The target is an HTH marR-type domain-containing protein from Pseudomonadota.

Target sequence: MKPAPAELAADTWRLMFDFFISSNPQRSESLTRRGLTPNDSRILNSLDTAGRPIGELARQFNSDPSNTTWVVDRLEQAGYVERRPSPTDRRVKLVALTPLGLETQTALLTEFRVPPPSLAALSSAELETLHRLFLKLSPPTTDR

Starting binder: SLSEEERKKLIDSMKEIAKKAFENNMSDDEVAKDLKELFKNYDLSEEIKKYIIEAHIAFMIVFDYEEMKIMLDMLDDQLKYKLQ

Folding the sequences together gives this model.
Amino acid sequence: MKPAPAELAADTWRLMFDFFISSNPQRSESLTRRGLTPNDSRILNSLDTAGRPIGELARQFNSDPSNTTWVVDRLEQAGYVERRPSPTDRRVKLVALTPLGLETQTALLTEFRVPPPSLAALSSAELETLHRLFLKLSPPTTDR
Amino acid sequence: SLSEEERKKLIDSMKEIAKKAFENNMSDDEVAKDLKELFKNYDLSEEIKKYIIEAHIAFMIVFDYEEMKIMLDMLDDQLKYKLQ
């Protein structure tokens, strides 16, 4: 007996939630291989080469300023970030990616975007159907 | 299997582990160790333990702590289904 449409939708949602979780081990391995924590990753990914005030980082991540400073210190020790004075106010320190930091950020994003192996088990027709369905699920936009 | 009260206590303990992990900048391995210690208090299969660890770490990589509390409440709903 086929489940009712509402029941099927709920079950499909549970499967999507499980799929999200099951796709994460490769991202976790990417961080572990580099000795990075989740906090390290979030802060590193929020930065660019122009720099951001360290106080802005603490507010964005809703964490104790001393913990933010500690993470920035770790990233600086690893060579991923550097502190420099703001060109508009020398008392303000900016945290910016070094070239190694930018390279590492790029590598993490690339590795995070690798599709989980379970998608490779789908045929081209199945992948096309899945892709079309996810486009249909996108929030309403003005680009119709 | 777990009672509803035990499952809620498990989820609340996971929220405390997450809070500690964000405040102390813990690694995935350190979080996994804390979760494994927590699991000693519960009758959980190895499959479910692995699922919980993977979920907790997945949420920490993507979400901040306030968001993670929401995601752990969603995980509670998943566990209710999986443990039935």

Every structure here is a prediction, and every verdict on binding is computed from those structures, not measured.

The first variant has tyrosine in place of Ala55, which sits on the binder's third helix against the target's Ile21. Predicted affinity falls, and the starting design stays. The model cannot settle on a convincing placement for the complex, so there are no reliable contacts to interpret, though a ring may be too bulky here.

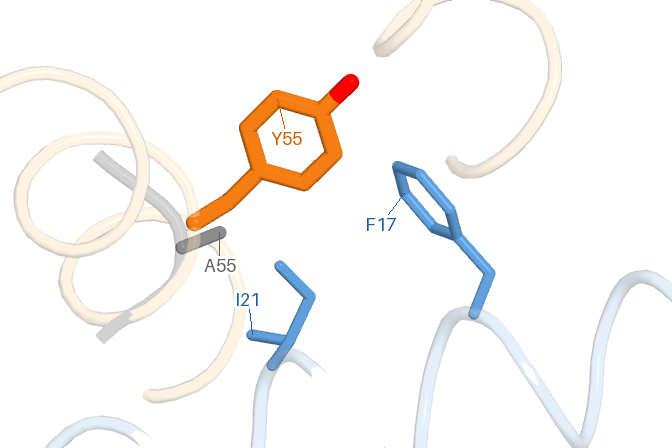
Tyrosine in place of Ala55 near the target's Phe17 and Ile21, with the old side chain gray, the new one orange and target residues blue. Here and below, any dashes link polar atoms that lie close in one sampled model; the text counts only contacts that most of the models share.

Further along that helix comes asparagine in place of Val62, which rests on the target's Phe20. Predicted affinity rises, making this the best design so far and the base for further mutations. Asn62 keeps the Phe20 contact and hydrogen-bonds to the target's Asn24, while the binder's Phe63 also settles against Phe20. The amide probably suits a spot where an aromatic surface meets polar side chains.

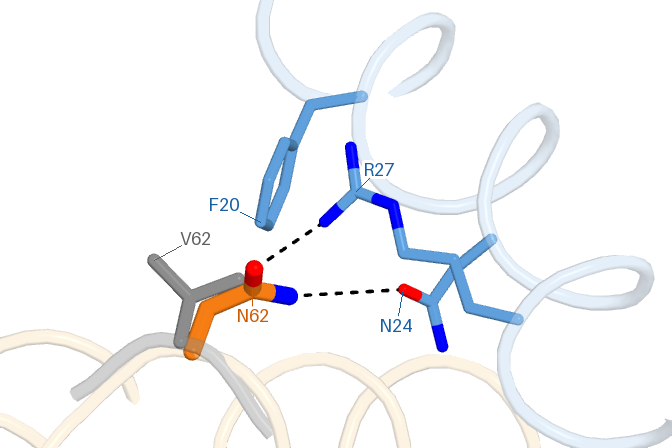
Asparagine in place of Val62, with the target's Phe20, Asn24 and Arg27.

On the fourth helix, the next variant has asparagine in place of Gln78. The glutamine lies against the target's Arg14 and Phe17 and hydrogen-bonds to Asp18 and the Arg14 backbone. Predicted affinity holds about level, so Gln78 stays. The shorter amide loses only the backbone bond, which apparently contributes little.

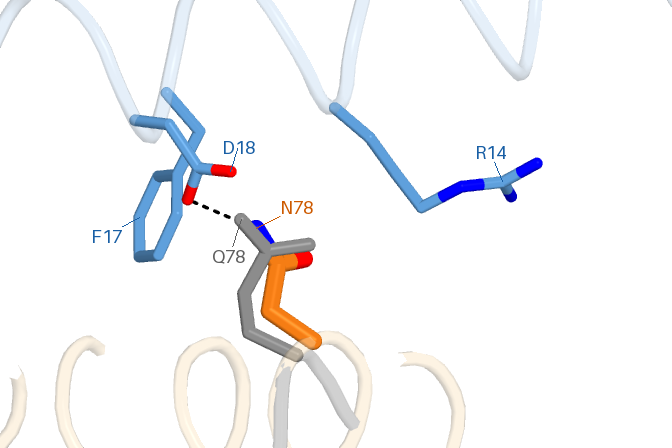
Asparagine in place of Gln78, with the target's Arg14, Phe17 and Asp18.

Back on the third helix is tyrosine in place of Met60, a residue that leans on the target's Pro38. This raises predicted affinity, and Tyr60 is carried forward. It retains Pro38 and adds a backbone hydrogen bond with the target's Arg42. The binder's Phe22 gives up a bond to Asn67 but now meets the target's Asp64 and Pro65, and the binder's Glu23 makes a main-chain bond with Pro65. Aromatic rings pack well on proline, and this one may also help seat the neighboring first helix.

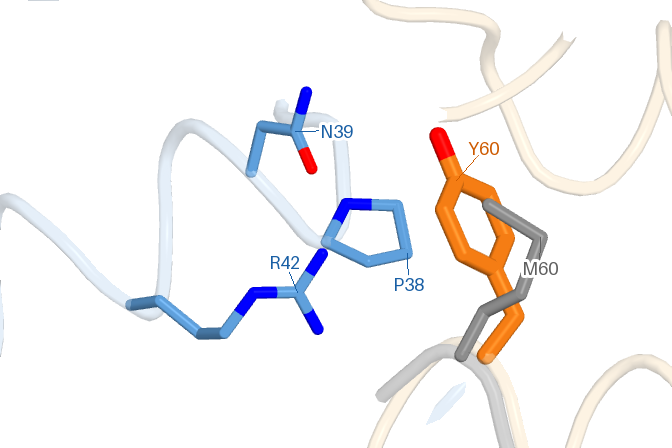
Tyrosine in place of Met60, with the target's Pro38, Asn39 and Arg42.

In that first helix, a variant tries leucine in place of Phe22, which touches the target's Arg42, Asp64 and Pro65 and makes a backbone hydrogen bond with Asn39. Predicted affinity drops, and the phenylalanine stays. Leucine preserves only the backbone bond, and the binder's Glu23 lets go of Pro65. The broad, flat ring seems to cover this patch in a way that a smaller, branched side chain cannot.

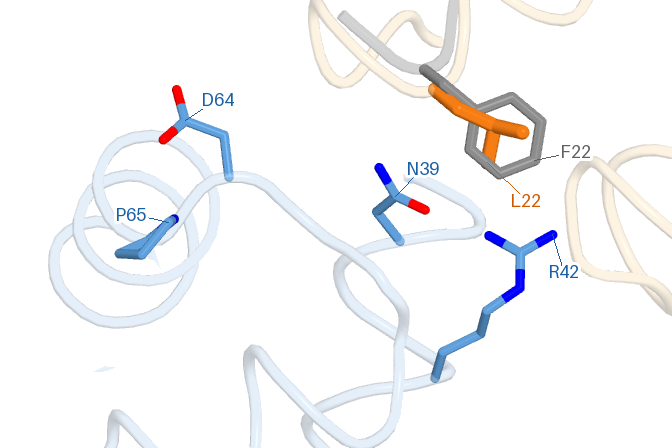
Leucine in place of Phe22, with the target's Asn39, Arg42, Asp64 and Pro65.

Four mutations then arrive together: glutamine in place of Asp28, asparagine in place of Tyr60, isoleucine in place of Leu75 and asparagine in place of Lys82. On the target, Asp28 bonds to Ser28 and touches Pro38, Tyr60 engages Pro38 and Arg42, Leu75 grazes Phe17, and Lys82 forms a salt bridge with Asp18. Predicted affinity falls sharply, and none is kept. Gln28 gains a bond to the target's Thr32 and Asn60 keeps the same partners, but Ile75 and Asn82 make no lasting contact, and the first helix leaves Pro65. The lost salt bridge and ring are both plausible causes, but cannot be separated.

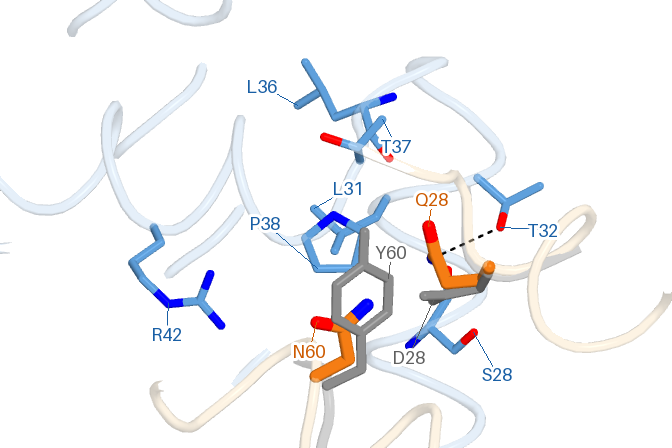
Glutamine in place of Asp28 and asparagine in place of Tyr60, with target residues including Ser28, Thr32, Pro38 and Arg42.

Next is valine in place of Ile61, on the third helix, where the isoleucine contacts the target's Arg27, Ser28, Leu31 and Phe112. Predicted affinity goes up, and Val61 joins the best design so far. It packs only against Leu31, and the main-chain bond from the binder's Glu23 to Pro65 disappears. These losses do not explain the gain, although trimming one carbon might relieve crowding.

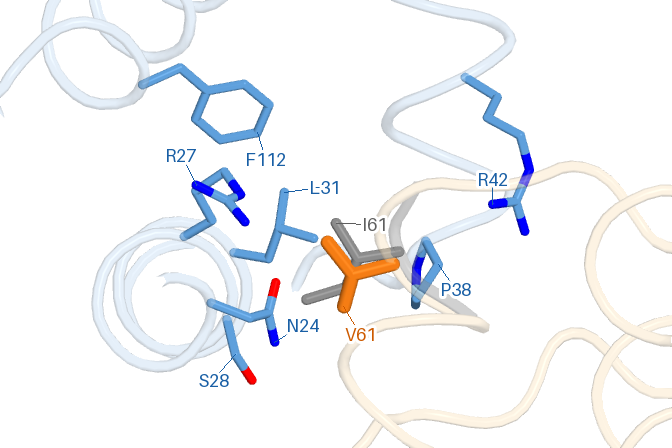
Valine in place of Ile61, with target residues including Arg27, Ser28, Leu31 and Phe112.

Another variant combines leucine in place of Met26, valine in place of Asp28, glutamate in place of Asp29 and arginine in place of Asp64. The binder's Asp28, on the second helix, contacts the target's Ser28 and Pro38. The others only brush the target: Met26 at Thr37 and Pro38, Asp29 at Thr32, and Asp64 at Ser63. Together they bring a rise in predicted affinity, and all four are kept.

Leu26 remains peripheral, Val28 keeps Pro38 but loses Ser28, and Glu29 reaches far enough to hydrogen-bond with Thr32. Arg64, in the loop after the third helix, forms a salt bridge with the target's Asp64, bonds to Ser63 and the Gln60 backbone, and lies against Phe61. The bond from the binder's Glu23 to Pro65 also returns. Turning a like-charged pair into an oppositely charged one is an attractive explanation, but the arginine is not tested alone.

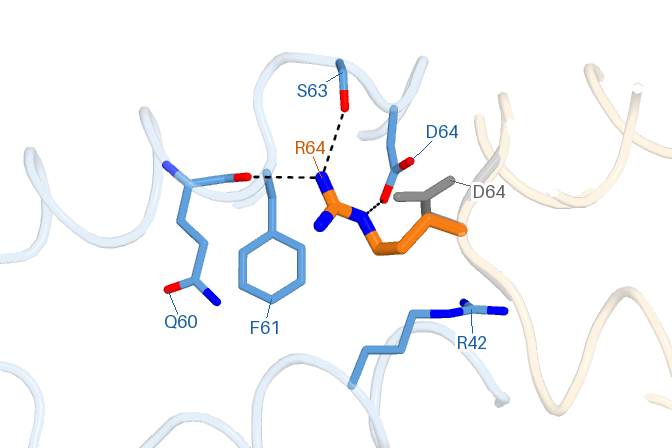
Arginine in place of the binder's Asp64, with the target's Arg42, Gln60, Phe61, Ser63 and Asp64.

Then comes tryptophan in place of Ala55, the residue facing the target's Ile21. Predicted affinity falls, so alanine remains. The indole touches Ile21 and Phe17 and bonds to Asp18, but the binder's Tyr51, Phe59 and Gln78 lose their packing on Ile21, Phe20 and Phe17, respectively. Taken with the tyrosine result, this suggests that a large ring here disturbs a snug fit.

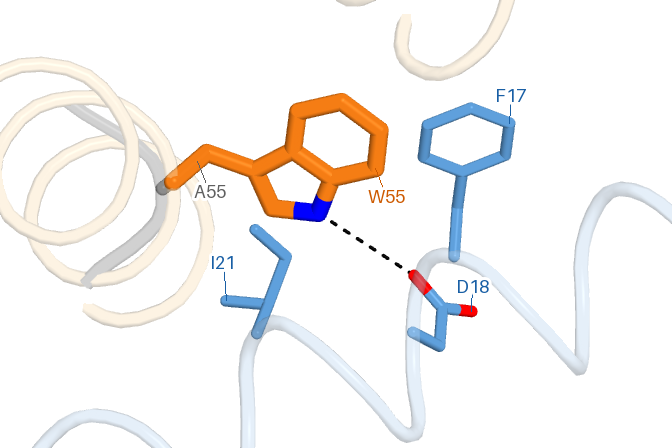
Tryptophan in place of Ala55, with the target's Phe17, Asp18 and Ile21.

One residue earlier, a variant has methionine in place of Glu54, which hardly reaches the target's Ile21. There is no real change in predicted affinity, and Glu54 is retained. Methionine finds the target's Ser22, but a small polar residue probably offers little to a hydrophobic chain.

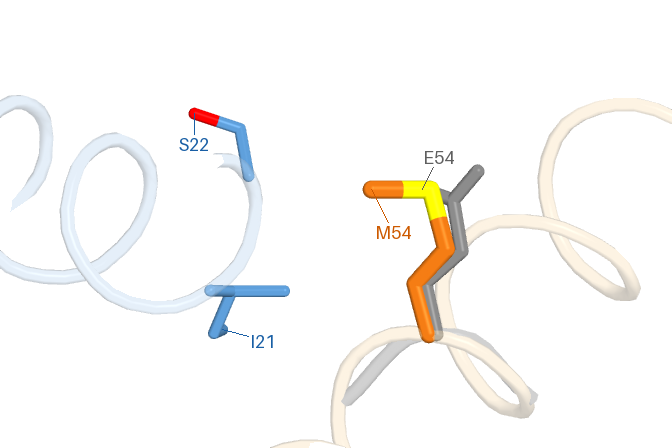
Methionine in place of Glu54, with the target's Ile21 and Ser22.

The next mutation is tryptophan in place of Tyr60, the binder's contact with Pro38 and Arg42. Predicted affinity is much the same, and tyrosine stays. Tryptophan keeps both interactions and extends to the target's Asn39. Either ring seems adequate, so the tyrosine hydroxyl is unlikely to be essential.

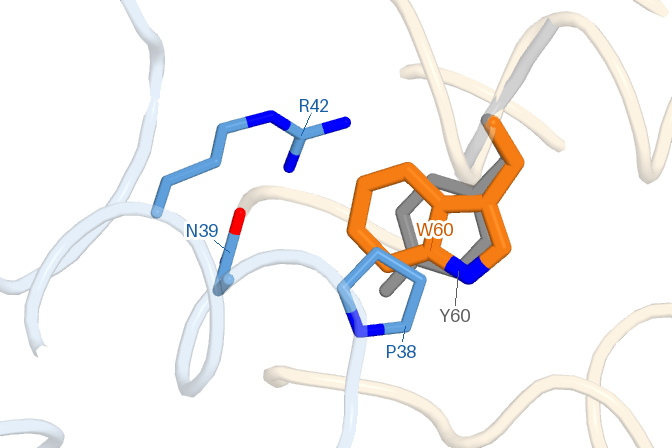
Tryptophan in place of Tyr60, with the target's Pro38, Asn39 and Arg42.

A combined variant has aspartate in place of Glu23, lysine in place of Glu54, valine in place of Ala55 and alanine in place of Val61. On the target, Glu23 holds Pro65, Glu54 skims Ile21, Ala55 rests on Ile21, and Val61 meets Leu31. The fall in predicted affinity is large, and the set is dropped. Lys54 and Val55 both pack on Ile21, with Val55 also reaching Phe17, but Ala61 loses Leu31 and Asp23 loses Pro65. The binder's Phe22 also leaves the target's Asp64 and Pro65. Crowding at 55, underfilling at 61 and the loosened first helix could each contribute.

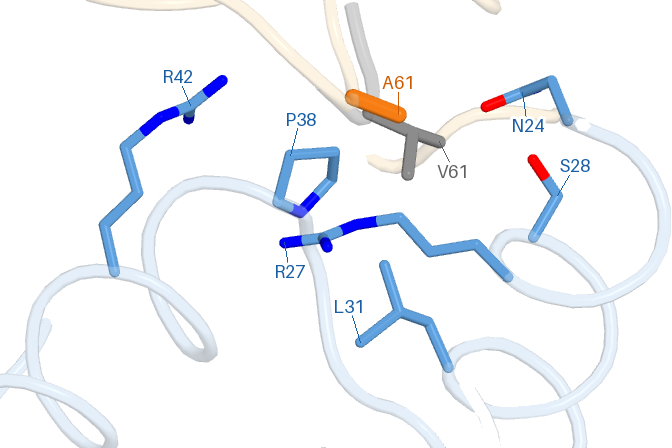
Alanine in place of Val61, with target residues including Asn24, Arg27, Leu31 and Pro38.

A more conservative mutation is aspartate in place of Glu54, at the fringe of the target's Ile21. Predicted affinity barely moves, and the mutation is not adopted. Aspartate is just as loosely engaged, consistent with a position on the rim of the interface.

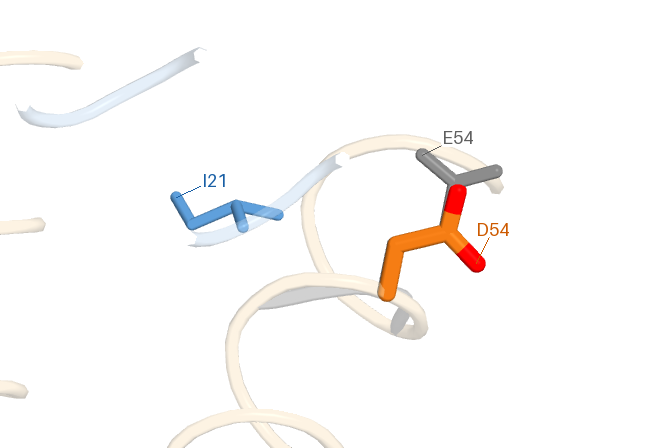
Aspartate in place of Glu54, with the target's Ile21.

Near the end of the fourth helix is phenylalanine in place of Tyr81, whose ring lies on the target's Arg14. Predicted affinity stays level, and Tyr81 is kept. Phenylalanine makes the same contact, so the hydroxyl appears dispensable.

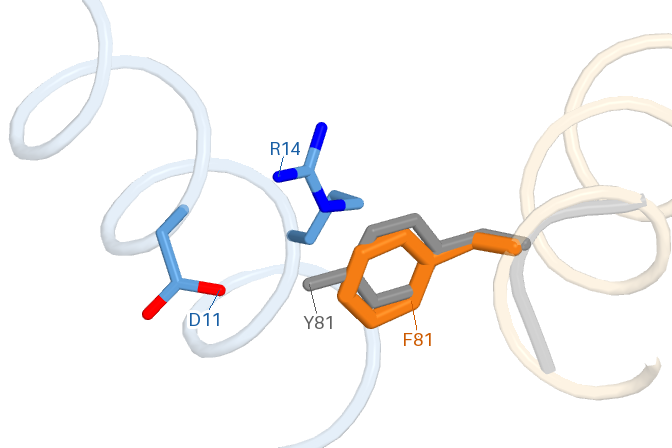
Phenylalanine in place of Tyr81, with the target's Asp11 and Arg14.

At the start of that helix, a variant has isoleucine in place of Glu66, which just brushes the target's Ser63. This leaves predicted affinity about where it was, and Glu66 stays. Isoleucine is equally marginal, probably too far out for its chemistry to matter.

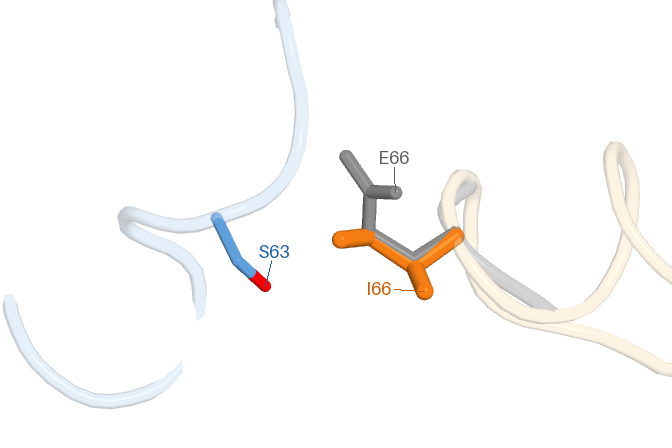
Isoleucine in place of Glu66, with the target's Ser63.

Next, aspartate in place of Glu29 restores the starting residue where the glutamate packs against and bonds to the target's Thr32. Predicted affinity is essentially unchanged, so the best design so far keeps Glu29. The shorter acid loses the bond without evident cost, which suggests that the earlier four-mutation gain came mainly from elsewhere in that set.

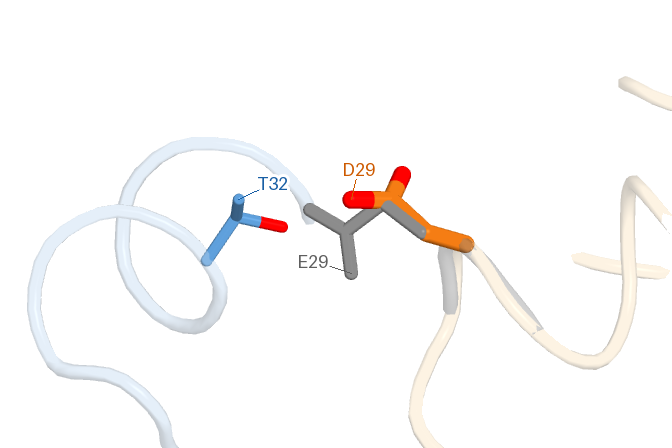
Aspartate in place of Glu29, with the target's Thr32.

In the loop after the first helix comes tyrosine in place of Asn25. The asparagine hydrogen-bonds to the target's Thr37, Asn39 and Asp40 and packs on Thr37 and Trp70. Predicted affinity falls steeply, and Asn25 stays. The ring touches the target's Asn39, Asn67, Trp70 and Val71 but replaces none of the hydrogen bonds, while the binder's Phe22 and Glu23 lose interactions with Pro65. This site probably needs a compact amide that can both donate and accept hydrogen bonds.

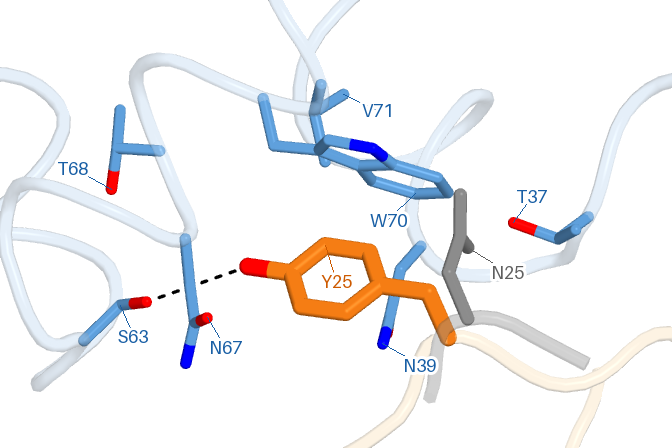
Tyrosine in place of Asn25, with target residues including Thr37, Asn39, Asn67, Trp70 and Val71.

Another variant puts aspartate in place of Tyr81, the ring against the target's Arg14. Predicted affinity hardly shifts, and the tyrosine remains. Aspartate scarcely touches the arginine and forms no salt bridge, so even the ring seems to contribute little.

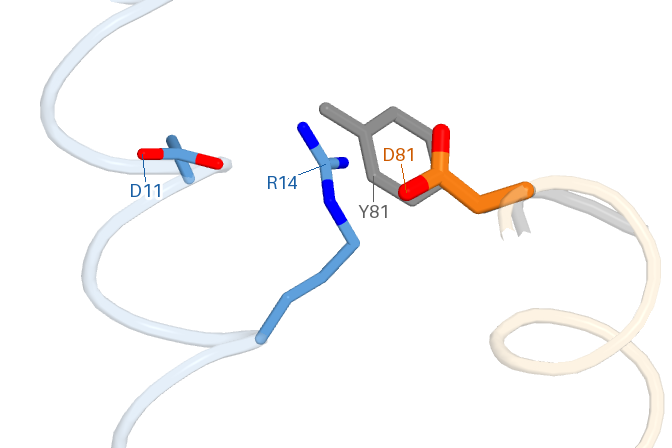
Aspartate in place of Tyr81, with the target's Asp11 and Arg14.

A further set has lysine in place of Phe22, asparagine in place of Val28, glutamine in place of Tyr60 and aspartate in place of Arg64. On the target, Phe22 covers Arg42, Asp64 and Pro65, Val28 and Tyr60 flank Pro38, and Arg64 engages Gln60, Phe61, Ser63 and Asp64. Predicted affinity drops a long way, and none is carried forward. Asn28 gains a bond to the target's Ser28, but Lys22 brings a positive charge beside Arg42, Gln60 of the binder no longer packs on Pro38, and the new aspartate loses all of the arginine's interactions. Charge repulsion and lost packing likely share the blame.

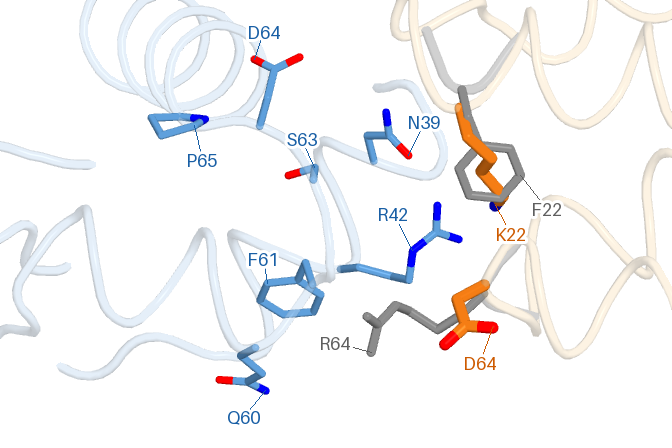
Lysine in place of Phe22 and aspartate in place of Arg64, with target residues including Arg42, Phe61, Asp64 and Pro65.

The best design overall comes from the eighth variant and carries Leu26, Val28, Glu29, Tyr60, Val61, Asn62 and Arg64. Its predicted affinity is far above that of the start, and its interface is modelled with confidence.

Final binder: SLSEEERKKLIDSMKEIAKKAFENNLSVEEVAKDLKELFKNYDLSEEIKKYIIEAHIAFYVNFRYEEMKIMLDMLDDQLKYKLQ

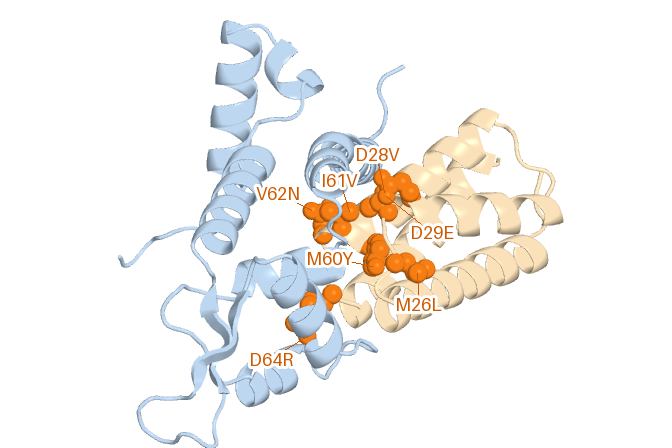
The final complex, with the target pale blue, the binder pale orange and side chains that differ from the start as orange spheres.

The predictions favor a binder that covers the target's Phe17, Phe20 and Ile21 with hydrophobic side chains, here Phe59, Phe63, Met71, Met74 and Leu75, while keeping position 55 small. Around that core they favor amides at binder position 62, facing the target's Asn24 and Arg27, and at 25, facing Thr37, Asn39 and Asp40. They also favor aromatic rings at binder position 60, against Pro38, and at 22, against Arg42 and Pro65, with valine at 61 beside Leu31. Arg64 and Lys82 complement the target's Asp64 and Asp18, though the support for each comes only from combined mutations. Binder positions 29, 54, 66 and 81 tolerate the single substitutions tried, and 78 accepts a shorter amide. The changes to avoid are large rings at 55 or 25, loss of the ring at 22 and, less certainly, small polar residues at 60 or like charges beside the target's Arg42 and Asp64.